Researcher: Which surface does the binder cover on this target, a type II toxin-antitoxin RelE/ParE family toxin from Bacteroidota?

Modeller: Mainly the first strand, the helix after it and the groove alongside. Every structure and outcome here is computed, and none is measured.

Researcher: The target sequence is: MKREVVITPLAFYEIENLFEFLVLKWNHKVKTKFSNKLNDIINLIADDPEMFPVSNKSRRIRKCVISKQSILFYKFNDKHIVILSLFDTRQDPNKINKIK

The starting 72-residue minibinder is: MRKSKEEERREVKEALRRFKRARREGTKEEVREALMRLHEVVPYYQSWNALQSLTKEEVIELMIRYIEKLLQ

Co-folded model of the target and the binder:
Amino acid sequence: MKREVVITPLAFYEIENLFEFLVLKWNHKVKTKFSNKLNDIINLIADDPEMFPVSNKSRRIRKCVISKQSILFYKFNDKHIVILSLFDTRQDPNKINKIK
Amino acid sequence: MRKSKEEERREVKEALRRFKRARREGTKEEVREALMRLHEVVPYYQSWNALQSLTKEEVIELMIRYIEKLLQ
């Protein structure tokens, strides 16, 4: 039975901010490529939610490395895949200290 | 140990107030932190497929409406 994919407002906000960044910094083609990869990974998770390693055992949170810069955190139960957050180093304020 | 319903409602009200302030006056990181706090206090989930036709602002407004309904 296929699980429904749900997302937190936090994760959606993080994803949309990254999309805006990719369009502004690069172009729409780069954003579309990342968006397609994200959707492919979400479909993989829906098909086999245990495919990616556990990140937090007590909360049953798993992580999927999407790219060198991006990690997707999720959990699941019998009915849902829950997308919890997207961590991306390009959006990390603690690492925004670099001078151009 | 369980929190009383009154304590839970107070925490939700405060988290929502802080989120609205961050949204109005804060940075993207402050908004992100406020959303993280909101989720800790009142978990809210939306269908991934349903969101594909919505803007970031529309998703936020759906969340706010849900939370305000809980507080009524």

How do they meet?

Modeller: The binder's second helix lies against target Pro9, Leu10 and Tyr13. A loop and the short third helix follow the target's strand, and the fourth helix reaches target Phe12 through Glu20. This design is the first template, and any variant that outperforms the template replaces it.

Researcher: The first step substitutes binder arginine 32 to lysine, leucine 35 to valine and serine 47 to tryptophan. What happens?

Modeller: It ranks far lower, with no reliable binding arrangement. In the template, Arg32 forms a salt bridge with target Glu14, Leu35 rests against target Pro9, Leu10 and Tyr13, and Ser47 skims the strand. Shorter helix side chains or a bulky loop residue could each be responsible.

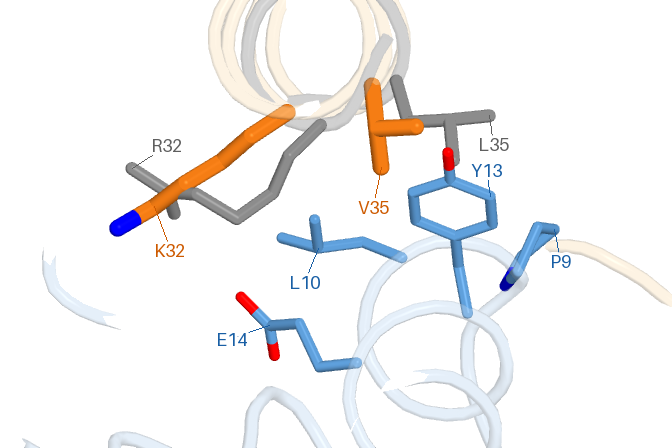
Arginine 32 to lysine and leucine 35 to valine, overlaid on the template's pose by target Pro9, Leu10, Tyr13 and Glu14, with old side chains gray, new ones orange and target residues blue. Here and below, any dashes link polar atoms that lie close in one sampled model; the text counts only contacts that most of the models share.

Researcher: What about leucine 35 to isoleucine with tyrosine 44 to histidine?

Modeller: Predicted binding is much weaker. Ile35 keeps leucine's partners, and loop residue His44 still meets target Pro9, so the contacts don't explain it. Isoleucine's branching near the backbone or histidine's polarity may fit poorly.

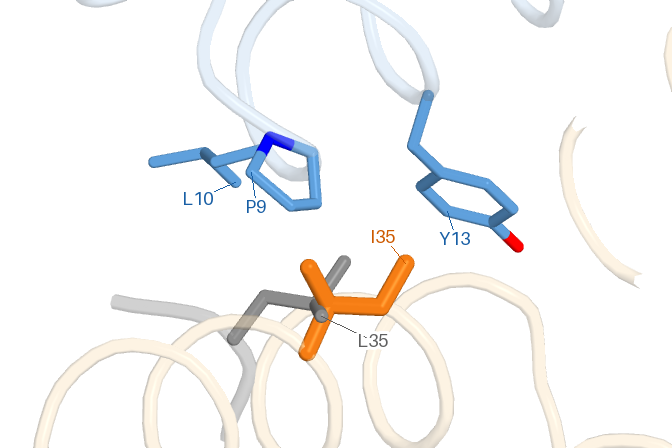
Leucine 35 to isoleucine beside target Pro9, Leu10 and Tyr13.

Researcher: And tyrosine 44 to phenylalanine with glutamine 46 to leucine?

Modeller: It ranks about level, so the template stays. Phe44 keeps a ring against target Pro9. Leu46 keeps the hydrogen bond to target Ile7, which joins the backbones and needs no particular side chain.

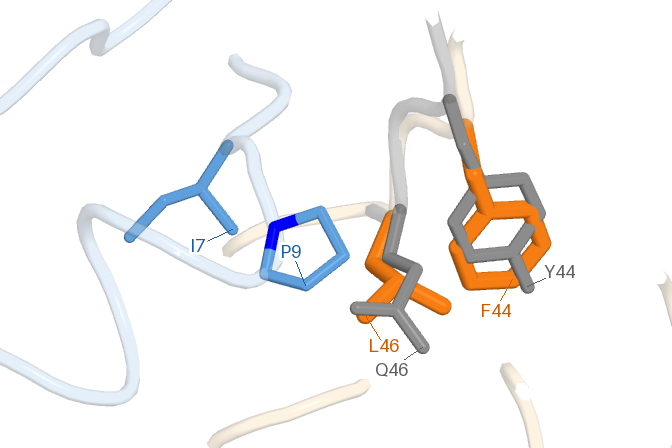
Glutamine 46 to leucine and tyrosine 44 to phenylalanine near target Ile7 and Pro9.

Researcher: Next come arginine 32 to tyrosine, tyrosine 44 to serine and leucine 54 to valine.

Modeller: That scores below the template. Tyr32 trades the salt bridge with target Glu14 for a hydrogen bond and reaches target Lys95. Ser44 only grazes target Pro9, while position 54 stays marginal to target Phe12. Losing the charge pair or the ring may outweigh the added contact.

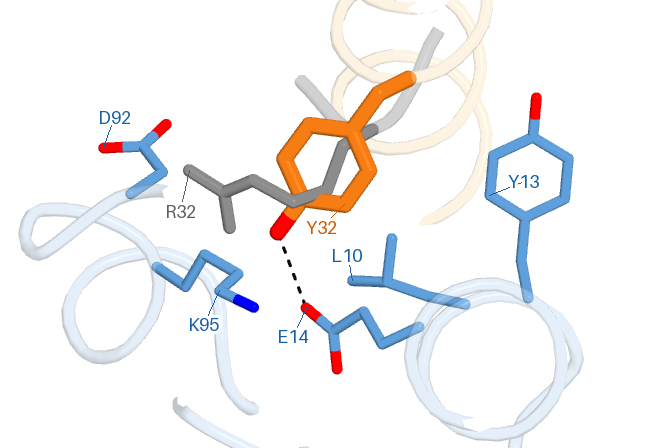
Arginine 32 to tyrosine among target Leu10, Tyr13, Glu14 and Lys95.

Researcher: Suppose arginine 32 to tyrosine comes with leucine 51 to glycine?

Modeller: It underperforms badly in silico, and its placement is uncertain. Leu51, in the third helix, lies against target Ile7 and Phe12 in the template. Glycine removes that side chain and may loosen the helix, on top of the lost arginine charge.

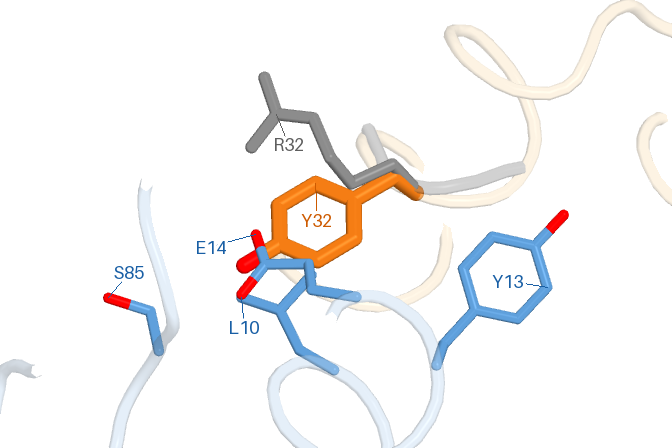
Arginine 32 to tyrosine, overlaid on the template's pose near target Leu10, Tyr13 and Glu14.

Researcher: How do leucine 35 to alanine and leucine 54 to alanine fare?

Modeller: They rank far lower. Ala35 keeps target Tyr13 but loses Pro9 and Leu10, and Ala54 has no lasting contact. Binder Phe19 and His39 gain contacts with target Tyr13 and Pro9, respectively, as binder Arg32 and Tyr44 lose them. This suggests the interface resettles around a gap.

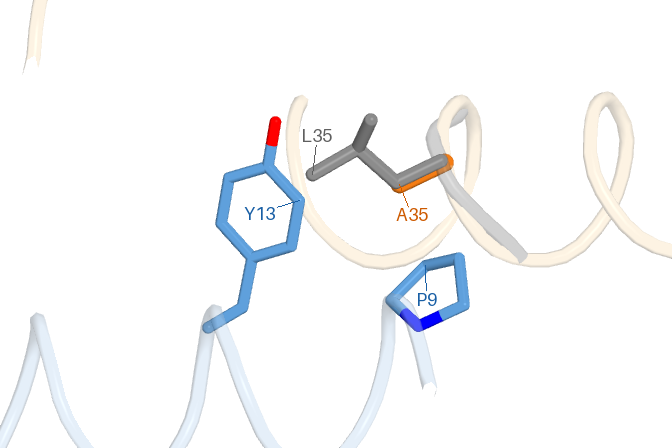
Leucine 35 to alanine by target Pro9 and Tyr13, with the old binder overlaid on the new pose.

Researcher: Take arginine 32 to leucine, tryptophan 48 to aspartate and leucine 51 to asparagine.

Modeller: Predicted binding is far weaker, without a trustworthy pose. The template's Trp48 fills a groove lined by target Val5, Ile7, Ile15, Ile42 and Ile83, and hydrogen-bonds to target Asn39. Small polar residues at 48 and 51 probably suit this greasy surface poorly, and Leu32 cannot form a salt bridge.

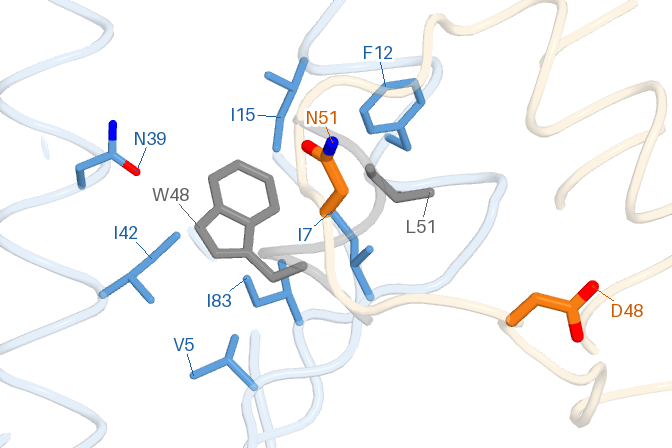
Tryptophan 48 to aspartate and leucine 51 to asparagine, overlaid on the template's pose by target Val5, Ile7, Phe12, Ile15 and Ile42.

Researcher: What of histidine 39 to lysine, glutamine 46 to arginine and serine 47 to threonine?

Modeller: The variant scores far below the template and has no dependable placement. His39 ordinarily touches target Thr8, while Gln46 and Ser47 follow the strand. Added positive charge or a branched residue at 47 might disturb this stretch, but the effects can't be separated.

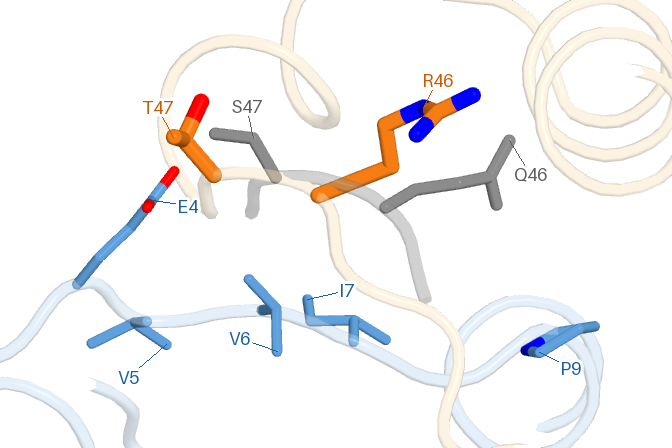
Glutamine 46 to arginine and serine 47 to threonine along target Glu4, Val5, Val6 and Ile7.

Researcher: And valine 31 to leucine, tyrosine 44 to lysine and tyrosine 45 to leucine?

Modeller: These rank much lower too, leaving the pose unresolved. In the template, Val31 meets target Tyr13, Tyr44 covers target Pro9, and Tyr45 spans target Val6, Thr8 and Val82. Removing both rings plausibly strips the loop of its broad packing surface.

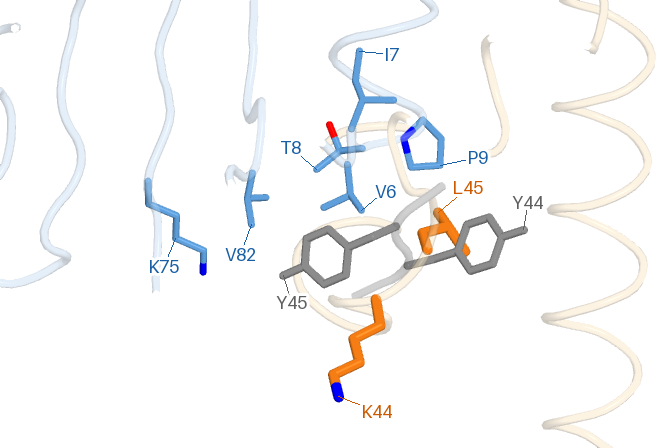
Tyrosine 45 to leucine and tyrosine 44 to lysine, overlaid on the template's pose near target Val6, Thr8, Pro9 and Val82.

Researcher: Now tyrosine 44 to phenylalanine with isoleucine 60 to threonine?

Modeller: This outperforms the template in silico and replaces it, so both substitutions carry forward. Phe44 still touches target Pro9, and position 60, in the fourth helix, makes no persistent target contact before or after. The contacts don't explain the gain, and neither substitution appears alone.

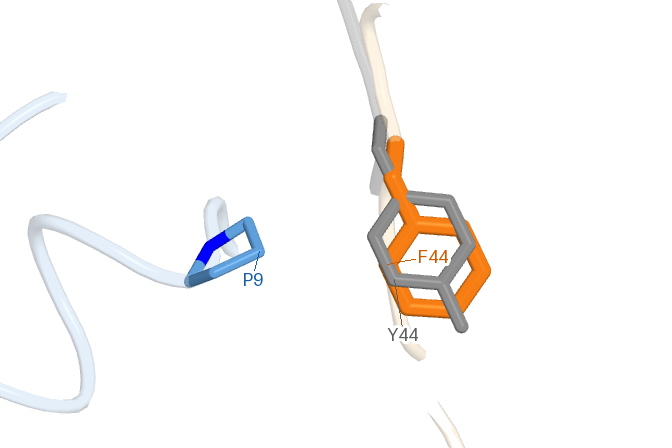
Tyrosine 44 to phenylalanine beside target Pro9.

Researcher: From there, what about leucine 35 to proline and phenylalanine 44 to tyrosine?

Modeller: Predicted binding is much weaker, with no credible pose. Tyr44 restores the starting ring over target Pro9, so Pro35 is the likelier cause. Proline can break the helix and lacks leucine's reach across target Pro9, Leu10 and Tyr13.

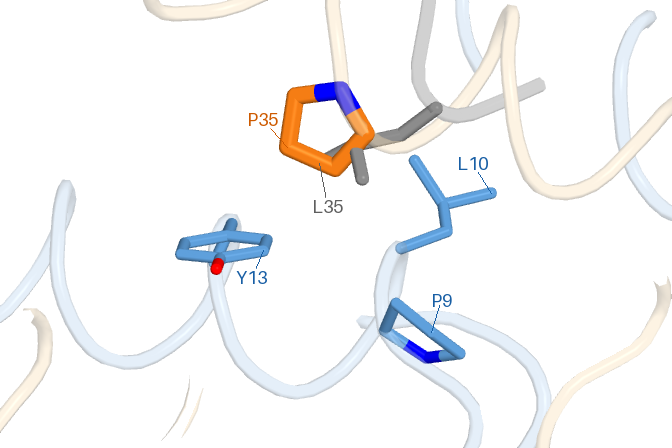
Leucine 35 to proline near target Pro9, Leu10 and Tyr13.

Researcher: How about valine 31 to isoleucine with tryptophan 48 to leucine?

Modeller: That ranks lower. Ile31 keeps target Tyr13. Leu48 retains the backbone bond to target Val5 and contact with Val5 and Ile42, but loses Ile7, Ile15, Ile83 and the Asn39 hydrogen bond. Binder Leu51 picks up target Ile7 and Ile15, while binder Lys28 loses its salt bridge to target Glu20. Leucine seems too small for the groove.

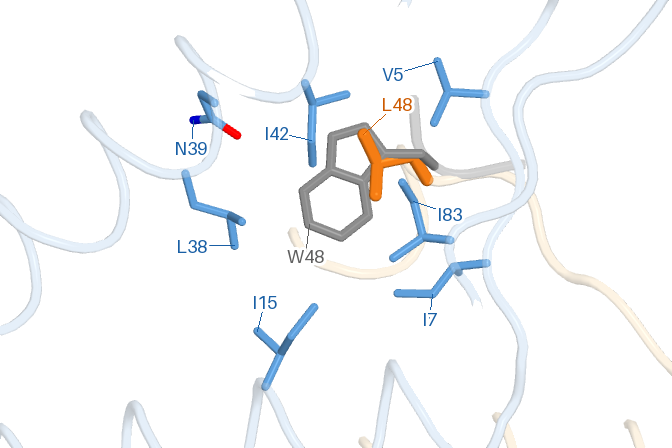
Tryptophan 48 to leucine among target Val5, Ile7, Ile15, Asn39, Ile42 and Ile83.

Researcher: And lysine 56 to histidine with methionine 63 to leucine, both in the fourth helix?

Modeller: It scores about even, and the template stays. Lys56 touches target Glu16 in this template; His56 adds a hydrogen bond there and reaches target Tyr13. Leu63 keeps target Pro9, and binder Trp48 gains target Phe12. Extra contacts need not improve a prediction.

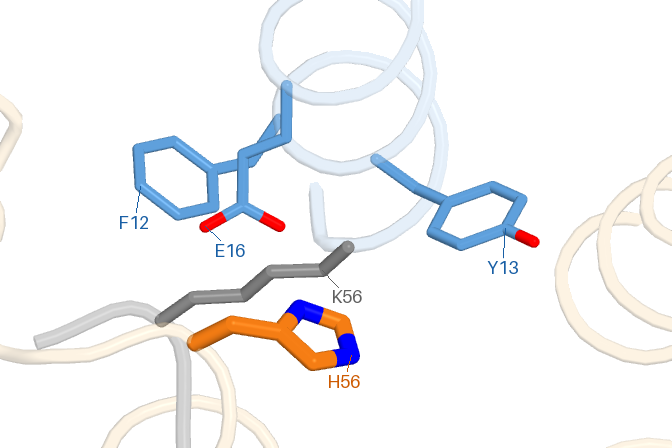
Lysine 56 to histidine beside target Phe12, Tyr13 and Glu16.

Researcher: Then lysine 28 to proline, serine 47 to aspartate and tryptophan 48 to proline?

Modeller: The variant underperforms heavily in silico, and the binder shifts. Pro28 loses the salt bridge to target Glu20, and Asp47 only brushes target Ile7. Pro48 touches target Val5, Val6 and Ile7 but leaves the deeper groove. It also loses the backbone bond to Val5, consistent with proline having no amide hydrogen.

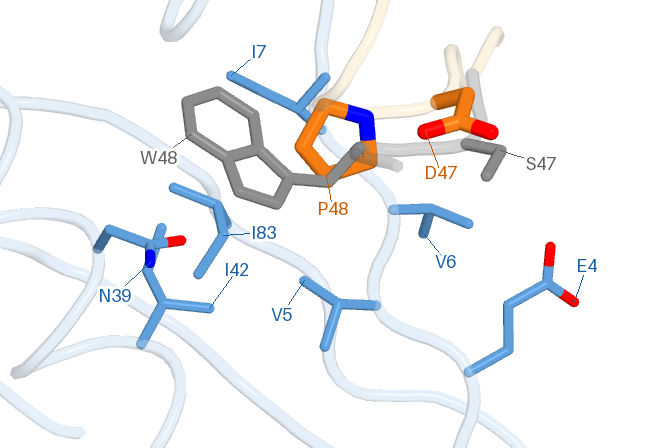
Tryptophan 48 to proline and serine 47 to aspartate by target Val5, Val6, Ile7, Asn39 and Ile42.

Researcher: What follows from asparagine 49 to serine and methionine 63 to glutamine?

Modeller: Predicted binding is essentially unchanged, so neither is kept. Position 49, in the third helix, stays clear of the target, and Gln63 meets target Pro9 as methionine does. That contact apparently tolerates a polar side chain.

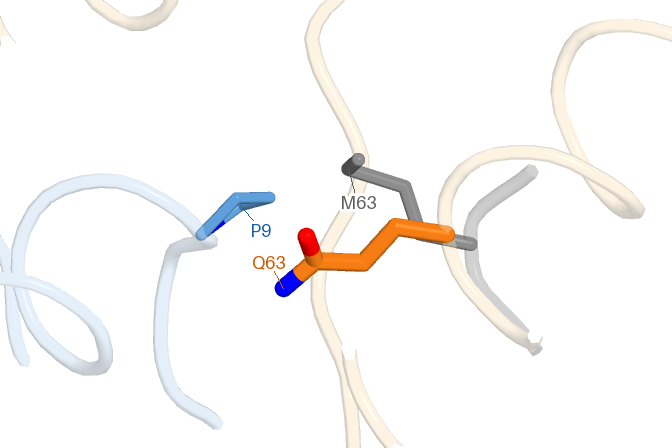
Methionine 63 to glutamine beside target Pro9.

Researcher: Consider leucine 51 to alanine, leucine 54 to methionine and methionine 63 to tyrosine.

Modeller: This ranks higher and becomes the template. Ala51 keeps target Phe12, Met54 newly brushes it, and Tyr63 lies against target Pro9. Binder Glu29 gains target Pro93, binder Lys56 gains target Phe12, and binder Val59 gains target Pro9. Alanine, which favors helices more than glycine or asparagine does, may allow closer seating, but the credit is shared.

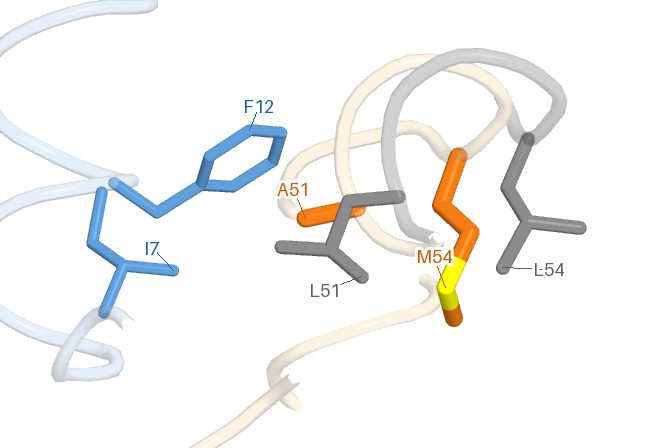
Leucine 51 to alanine and leucine 54 to methionine near target Ile7 and Phe12.

Researcher: And leucine 35 to lysine, glutamine 46 to histidine and serine 47 to tryptophan?

Modeller: They score far below the template, with no convincing pose. Lys35 would put a charge where leucine meets target Pro9, Leu10 and Tyr13, and the other substitutions may crowd the loop along the target's strand.

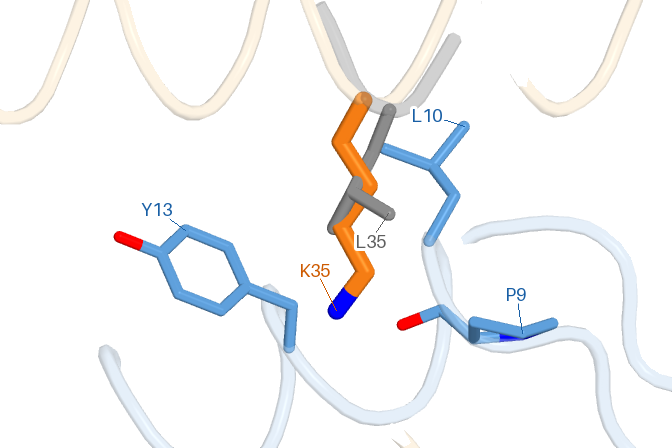
Leucine 35 to lysine, overlaid on the template's pose near target Pro9, Leu10 and Tyr13.

Researcher: Which design is best overall?

Modeller: The one carrying Phe44, Ala51, Met54, Thr60 and Tyr63, which ranks far higher than the start and has a confidently predicted interface: MRKSKEEERREVKEALRRFKRARREGTKEEVREALMRLHEVVPFYQSWNAAQSMTKEEVTELYIRYIEKLLQ

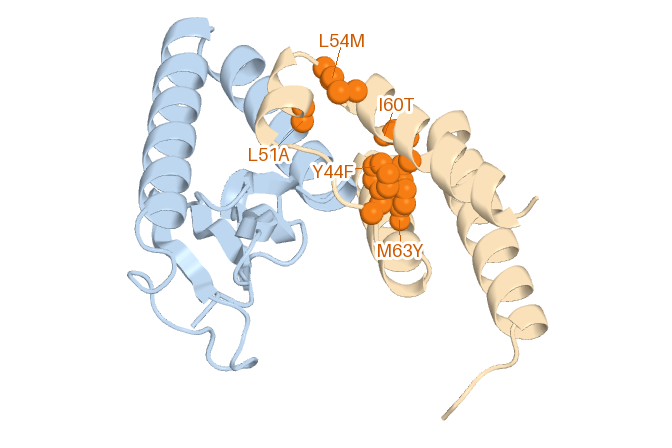
The final complex, with the target pale blue, the binder pale orange and side chains that differ from the start as orange spheres.

Researcher: What does this target want from a binder?

Modeller: The predictions favor a large aromatic anchor, Trp48, in the groove between target Val5 and Ile42, with backbone hydrogen bonds from binder positions 46 and 48 to the target's strand. They favor leucine at 35 against target Pro9, Leu10 and Tyr13, and rings at 44 and 45 over target Pro9 and Val6. Around the edge, the best design pairs Arg32 with target Glu14, and Lys28 and Lys56 with target Glu20.

Binder positions 56 and 63 look more permissive, and alanine can suffice at 51. The predictions argue against proline in the contacting helices, charge or lost bulk at 35 and 48, polar replacements for the ring at 44, and larger residues than serine at 47. Because substitutions always come in groups, each of these preferences is an inference.